# Fitting an antibody Fv to a bacterial transcriptional regulator

A lysine at the end of a loop, just before a short, basic strand, marks the site considered here. The target is a bacterial protein annotated as a predicted transcriptional regulator, and the binder is an antibody Fv. All structures and binding outcomes are computed, and none has been tested by experiment.

Target sequence: MRSQRSHKDRPLYMISVAAQLAGMHPQTLRIYERKRLIKPKRSAGNTRLYSDADIERLRLIQRLTQEEGINLAGVVRILELEDRIECLQAELEQARLELSQAERRLAMEIQRMRQSMRADIVHIPRGGIVRRGD

Starting design: VH: EVQLQQSGPDLVKPGASVKISCKTSGYTFTKYTMHWVKQSHGKSLEWIGGIFPGSGSTSYNQKFKDKATMTVDKSSSTGYMELRSLTSEDSAVYYCTRNGLYYPSRRAFPYWGQGTLVTVSS VL: DIQMTQTTSSLSASLGDRVTITCSASQGIDNDLNWYQQKPDGTVKLLIYYANRLYSGVPSRFSGSGSGTDYSLTISNLEPEDIATYYCQQSYSVTDTFGGGTKLEIK

Here is the predicted structure of the unmutated complex.
């Protein structure tokens, strides 16, 4: 089943449409822009154009302020912390990958050491193979 | 770790097309926009456009809309950019990039592929 | 399109120096300005976004400043690994544009 969702970051909506989609007054969007909670892109004519990502962020801000009673300064901090959490999770996953790779390299080196300590096979002409090293 | 692994260098003739791949890992492919950037030899960077893998929807720099076509394959987490009707002006290194999670880092490119050299020779 | 201008194309400095790289926009861009480092091997990293915010994992000797049309990147204590070309980029308009770059060399 194909998704019908638009380009999430594509600047699509003028302020009146964005306000309508977010369930807010256009003046509220301007206030949030001044507080750096959102930032629409600008067309060549300097018109604000909001994306679907902007709309999702506006709805999140509305939930935090209206349903959870968090003031706008608190909302700014929450969004910054969520961005930091995403970065830290990526750094943690990288560190886990590097550890796993180091563990595999160590295991391979130990296996090579074991093989070199046991690698001698000596043929005896009178009908036998004798293992050396054990 | 977030990685963007691009296809290797291409040497192509004028008038032909080339398709560059960008295989991604370490993040949810459909959560972010993939962008493409051109760097002509020793010169500035130019934004070509962005594609959102969830829908395949594109946004192009008007300069490149008749030159480049971006697509994605969600099943392999791979983006593609095809350049058509190649001329010597298209010889460059091409990068794929990924944006951040929330504004303002969503407006930046924190992750870059290694670049793909395209050389158009007569 | 918004033109981004880095008037200094090449800059030489000594280890330990404080270095400032500038970038101007052809119109106000309201701090939607990012800085990138491109190493000689072609590797590109985000340093600064939104004019003055340090990206995760970037050394604190890098800082950004400016407003309106005029922005700068400062390296407070130049180290050998800082040999690179530095690009500014605006994300204010629907078409992103980059500056021409400033190549930083160690004397």

Binder residues carry HC or LC for the heavy or light chain, while target residues have no prefix. Numbering is sequential along each chain and follows no antibody scheme.

In the starting model, that lysine, K39, forms salt bridges with LC D30 and LC D32. Nearby, K41 pairs with LC D96, and the backbone of R42 hydrogen-bonds to those of LC Y92 and LC V94. The heavy chain reaches both the loop around D9 and the acidic helix bearing E82, D83 and E86. This Fv is the first working design, the best so far, on which each trial is built and against which it is judged.

1. LC R53→L + LC D96→P is expected to reduce affinity. Leucine removes a positive charge that sits close to R36, but proline removes the CDR-L3 carboxylate that pairs with K41 and also constrains the backbone. The variant has no reliable pose, so it is only an inference that these costs outweigh any relief of repulsion. The starting design stays.

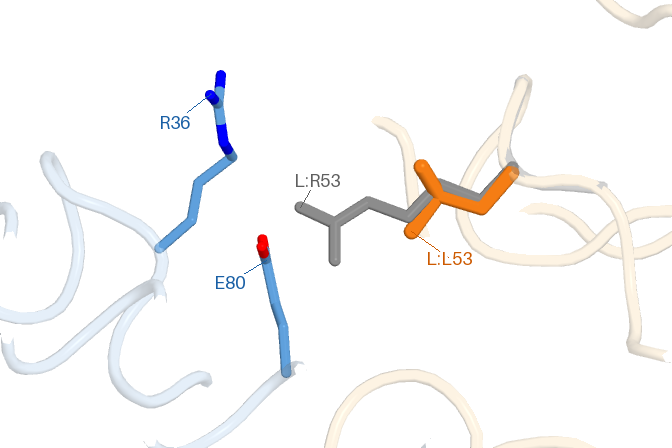
LC R53→L overlaid on the earlier pose near R36 and E80, with the old side chain gray, the new one orange and target residues blue. Throughout, dashed lines are the polar contacts of just the one model drawn; a bond that most other predictions lack is treated as absent in the text.

2. With HC S57→Y + LC Y92→D, predicted binding is reduced. In the working design, HC S57 rests against H7, while LC Y92 lies along R42 and hydrogen-bonds to N46. The variant cannot be placed with confidence. Aspartate may be a poor substitute for the ring against R42, or the new tyrosine may crowd H7. Neither is kept.

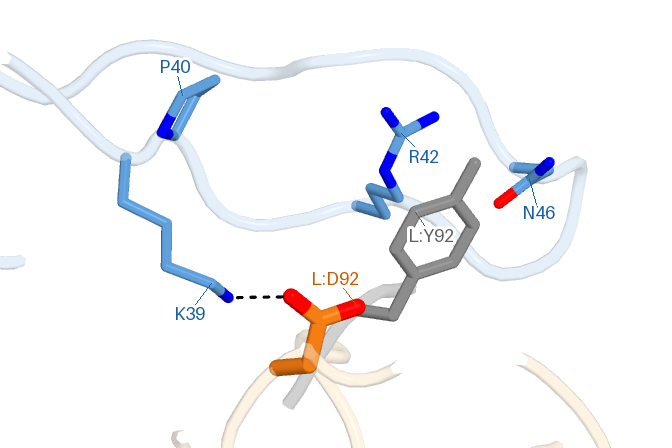
LC Y92→D with target K39, P40, R42 and N46.

3. HC R107→A + LC S93→K leaves predicted binding essentially unchanged. Alanine gives up the arginine's packing against K41 and its hydrogen bonds to the K39 and P40 backbone, but also removes a like charge beside K41. LC K93 trades a backbone bond to K41 for contact with R42 and bonds to the S43 and A44 backbone. Gains and losses may cancel, and the working design stands.

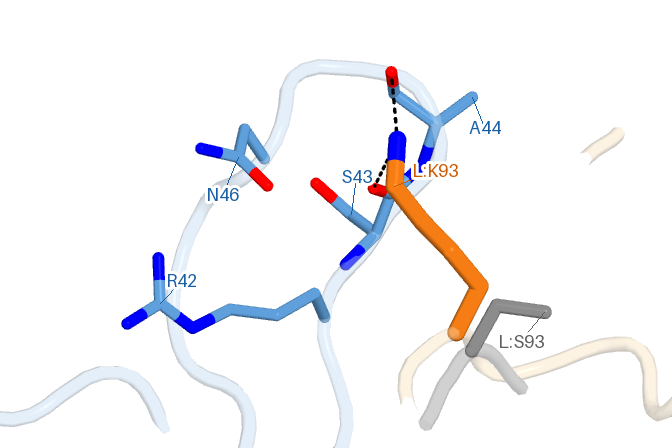
LC S93→K with target R42, S43, A44 and N46.

4. HC L101→Q + LC Y55→T is expected to enhance affinity greatly. Like the leucine before it, HC Q101 only grazes E82, D83 and E86, while LC T55 loses the tyrosine's contact with C87. Elsewhere, HC S55 gains a hydrogen bond to the S6 backbone and HC S57 to H7. Less hydrophobic bulk beside the acidic helix may let the Fv settle differently, but the local contacts do not explain so large a gain. Both substitutions enter the working design.

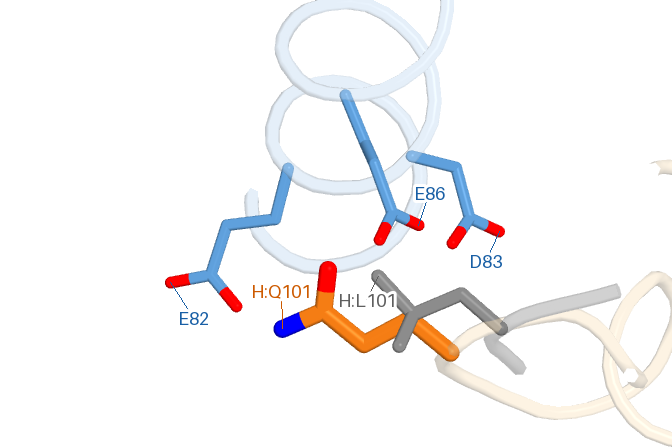
HC L101→Q with target E82, D83 and E86.

5. Predicted binding is sharply reduced by HC S55→A + LC S91→G. Alanine lacks the hydroxyl with which HC S55, in CDR-H2, can bond to the S6 backbone. LC S91 only brushes K41, but glycine there could loosen CDR-L3. No dependable pose emerges to distinguish these explanations, and the pair is dropped.

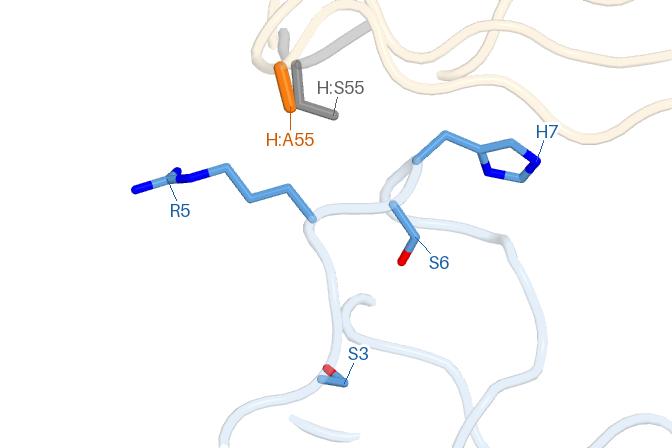
HC S55→A with target S3, R5, S6 and H7.

6. HC R98→Y + LC V94→W is expected to reduce affinity severely. Tyrosine cannot reproduce the salt bridge from HC R98 to E86. LC V94 fits against P11 and S43 while its backbone pairs with R42, so a bulky indole could disrupt that pairing. The variant's position is too uncertain to confirm either effect, and the working design is retained.

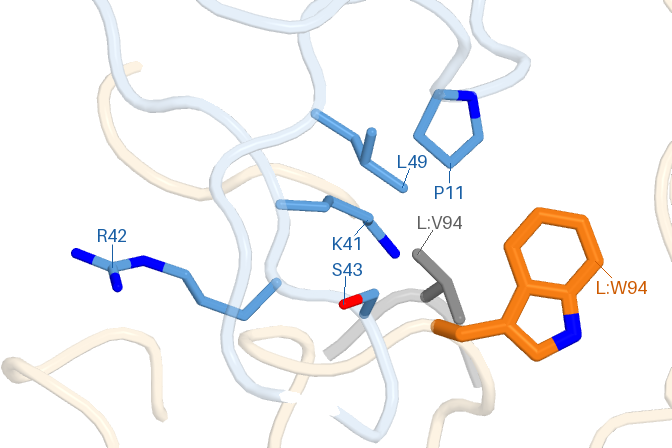
LC V94→W overlaid on the earlier pose, with target P11, K41, R42, S43 and L49.

7. For HC R98→K + HC S105→N, predicted binding is reduced. Lysine keeps the charge but loses the salt bridge to E86, and asparagine loses the serine's hydrogen bond to D83. HC Y102 also lets go of L79 and E82. Although both substitutions are chemically conservative, together they appear to loosen CDR-H3 from the acidic helix. They are not carried forward.

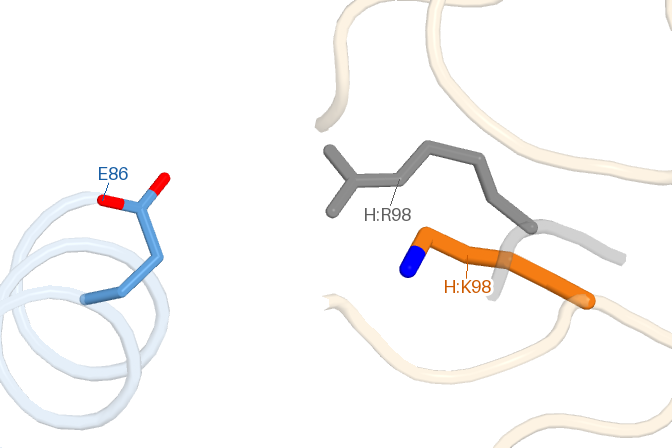
HC R98→K with target E86.

8. With HC P104→Y + HC R107→H, predicted binding is greatly improved. Where proline has no steady contact, HC Y104 hydrogen-bonds to the R36 backbone. HC H107 loses the arginine's bonds to the target backbone but still lies against K41, and a mostly neutral ring plausibly suits that lysine better. The pose shifts: HC Y103 gains a bond to the K39 backbone and HC S57 to R10, while the bridge from HC R98 to E86 disappears. The credit belongs to the pair, and both join the working design.

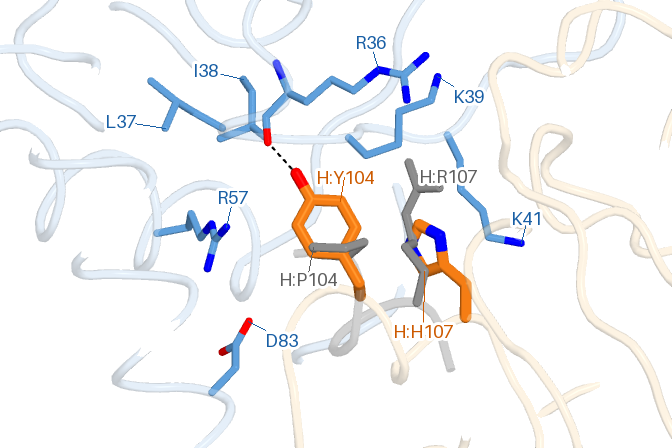
HC R107→H and HC P104→Y with target residues including R36, K39 and K41.

9. HC K31→R + HC Q101→L is expected to reduce affinity. Neither original residue holds a steady contact. The arginine, in CDR-H1, just reaches K8, and the restored leucine rests on C87. However, HC F52 parts from K8, HC T58 from R10 and HC Y102 from E86, which may cost more than the new contacts return. The pair is set aside.

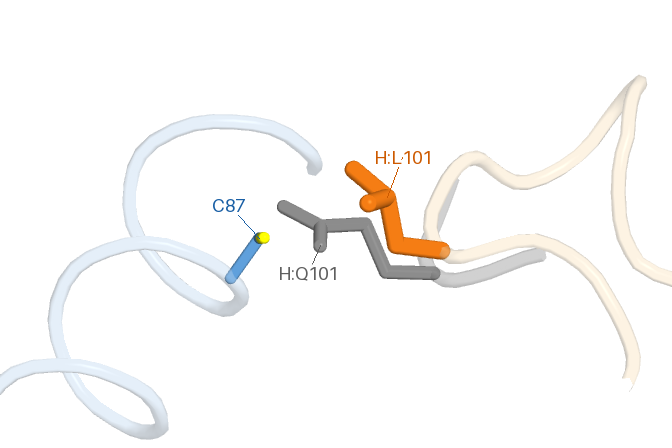
HC Q101→L near target C87, with the earlier binder overlaid on the new pose.

10. Predicted binding is about the same after HC G54→K + HC Q101→L. The glycine barely reaches Q4, and the lysine finds no lasting partner. Leucine now lies against E86, and packing appears between HC Y104 and K39 and between HC R106 and D9. These additions bring no clear benefit, so the working design remains, though leucine seems tolerable in this combination.

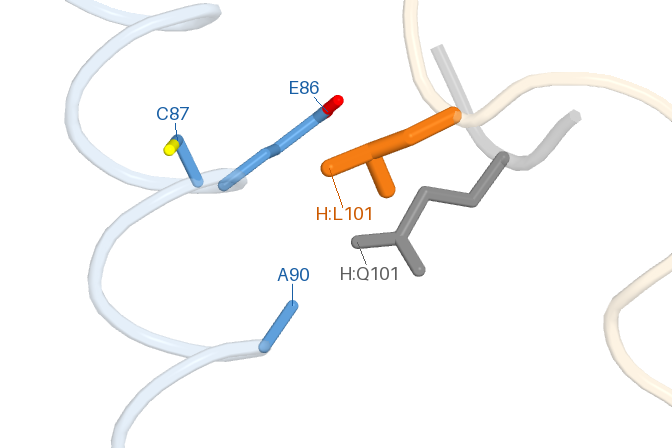
HC Q101→L with target E86, C87 and A90.

11. HC K31→R + HC G54→K has no appreciable effect on predicted binding. HC R31 again skims K8, and HC K54 again has no steady partner, consistent with positions at the edge of the interface. Neither is adopted. Each substitution from trial 9 has now appeared in a neutral pair, so that loss cannot be assigned to either alone.

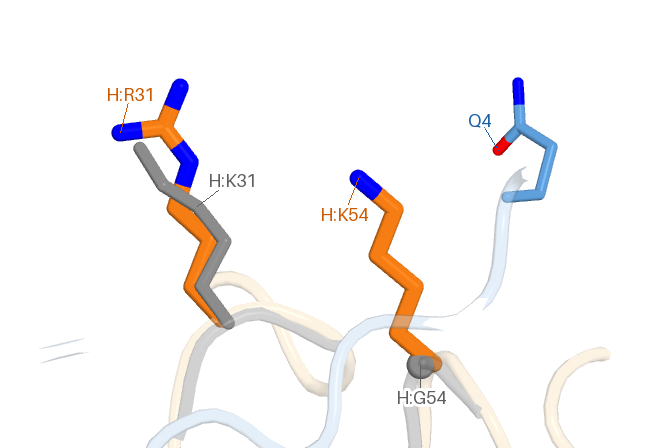
HC G54→K and HC K31→R with target Q4, the earlier binder overlaid on the new pose.

12. With HC Y103→D + LC D96→L, predicted binding is strongly reduced. HC Y103 nestles against I38, D54 and R57, hydrogen-bonding to D54 and the K39 backbone. Aspartate would remove the ring and put a negative charge near D54, while LC L96 cannot form a salt bridge with K41. Either change could be costly, but no trustworthy pose is available to show which. Both are discarded.

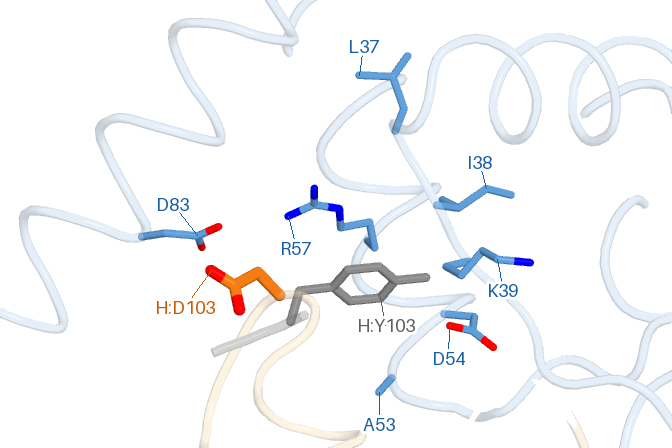
HC Y103→D overlaid on the earlier pose, with target residues including I38, K39, D54 and R57.

13. HC R106→W + LC D32→Q is expected to reduce affinity greatly. Tryptophan settles against H7 and A53 but forfeits the arginine's salt bridge to D9. Glutamine still touches K39 without balancing its charge. CDR-H1 gains contacts with H7, while HC S57 and HC T58 lose their bonds to R10. The new packing apparently cannot replace the lost polar interactions, and the working design stands.

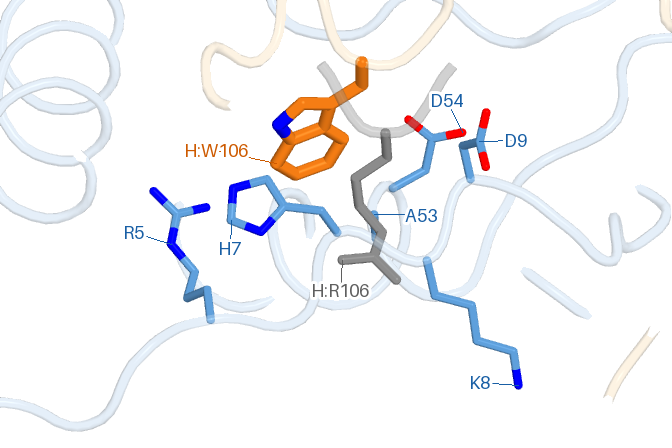
HC R106→W with target residues including H7, K8, D9 and A53.

14. A large reduction in predicted binding follows HC R106→K + LC D32→Y. Lysine retains a positive charge for D9 but lacks arginine's forked hydrogen-bonding group, and tyrosine takes an acidic partner away from K39. The model offers no convincing pose, so it remains open whether lysine alone would serve. Neither substitution is kept.

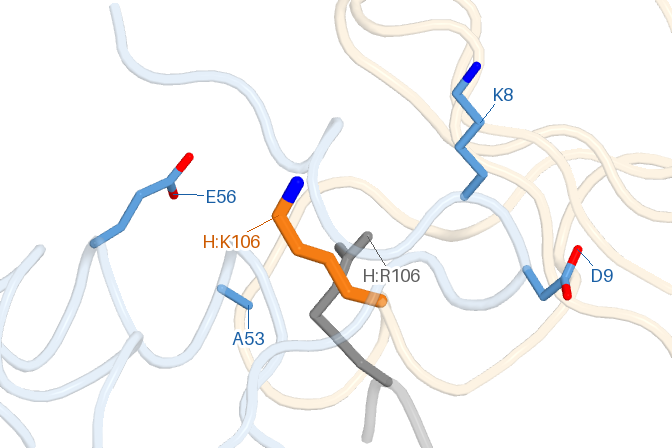
HC R106→K with target K8, D9, A53 and E56.

15. For HC R106→A + HC H107→S, predicted binding is reduced. Alanine removes the like charge beside K8 but scarcely reaches D9, which also loses its hydrogen bond from HC T33. Serine exchanges packing against K41 for a hydrogen bond to K39. The loss is milder than in trials 13 and 14, hinting that retaining LC D32 helps, although the replacements for HC R106 also differ. The working design is unaltered.

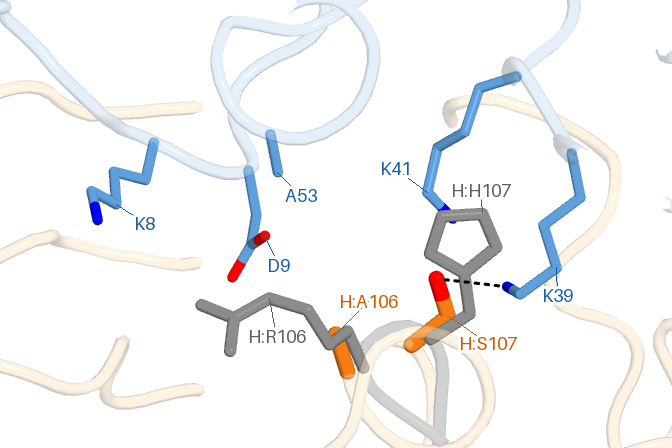
HC R106→A and HC H107→S with target K8, D9, K39, K41 and A53.

16. HC S57→D + HC Y103→H is expected to reduce affinity. HC S57 hydrogen-bonds to H7 and R10, whereas aspartate only grazes R10 despite its complementary charge. Histidine preserves the tyrosine's contacts with I38, R57 and the K39 backbone but loses D54, perhaps because it is shorter. Either loss could explain the result, and the pair is dropped.

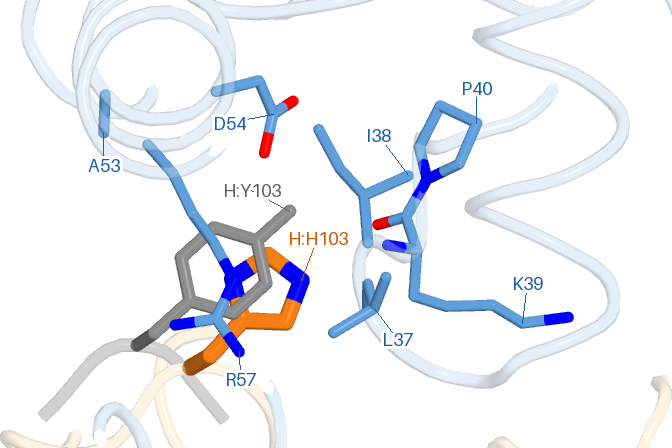
HC Y103→H with target residues including I38, K39, D54 and R57.

17. Predicted binding is reduced with HC N99→T + HC H107→D. The aspartate forms salt bridges with K39 and K41, an apparently good match. Threonine, however, loses the asparagine's hydrogen bond to D9, and HC T33 loses its own. Packing of HC F52 on K8 and HC S57 on H7 also disappears. A looser hold on this loop may outweigh the new charge pairs, and neither substitution is adopted.

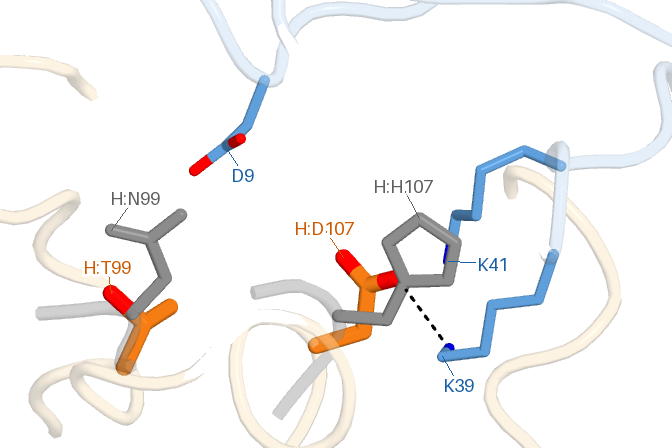
HC H107→D and HC N99→T with target D9, K39 and K41.

The best design overall is the one from trial 8, carrying HC L101→Q + HC P104→Y + HC R107→H + LC Y55→T. Its interface is modelled with confidence, and its predicted binding is greatly improved over the start.

Final design: VH: EVQLQQSGPDLVKPGASVKISCKTSGYTFTKYTMHWVKQSHGKSLEWIGGIFPGSGSTSYNQKFKDKATMTVDKSSSTGYMELRSLTSEDSAVYYCTRNGQYYYSRHAFPYWGQGTLVTVSS VL: DIQMTQTTSSLSASLGDRVTITCSASQGIDNDLNWYQQKPDGTVKLLIYYANRLTSGVPSRFSGSGSGTDYSLTISNLEPEDIATYYCQQSYSVTDTFGGGTKLEIK

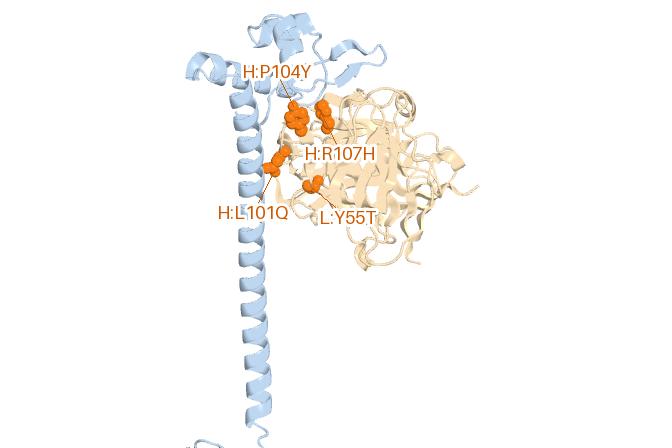
The whole final complex, with the target pale blue, the binder pale orange and side chains that differ from the start as orange spheres.

The predictions favor a binder that meets the target's lysines with carboxylates: LC D30 and LC D32 for K39, and LC D96 for K41. Beside them, aromatic LC Y92 and compact LC V94 pack along the strand and pair with the R42 backbone. The loop from H7 to R10 is best served by HC R106 opposite D9, supported by small hydrogen-bonding side chains at HC T33, HC S57 and HC N99.

In CDR-H3, the predictions favor HC Y103 for its reach across I38, D54 and R57, and HC Y104 at the R36 backbone together with a mostly neutral HC H107 against K41. Near the acidic helix they favor polar HC Q101 with small LC T55, for reasons the contacts leave unclear. Because every substitution comes in a pair, these preferences are firmest as combinations. The changes to avoid are those that strip charged partners from D9, K39 or K41, shorten HC Y103, or add contacts in one place while loosening the hold on the loop around D9.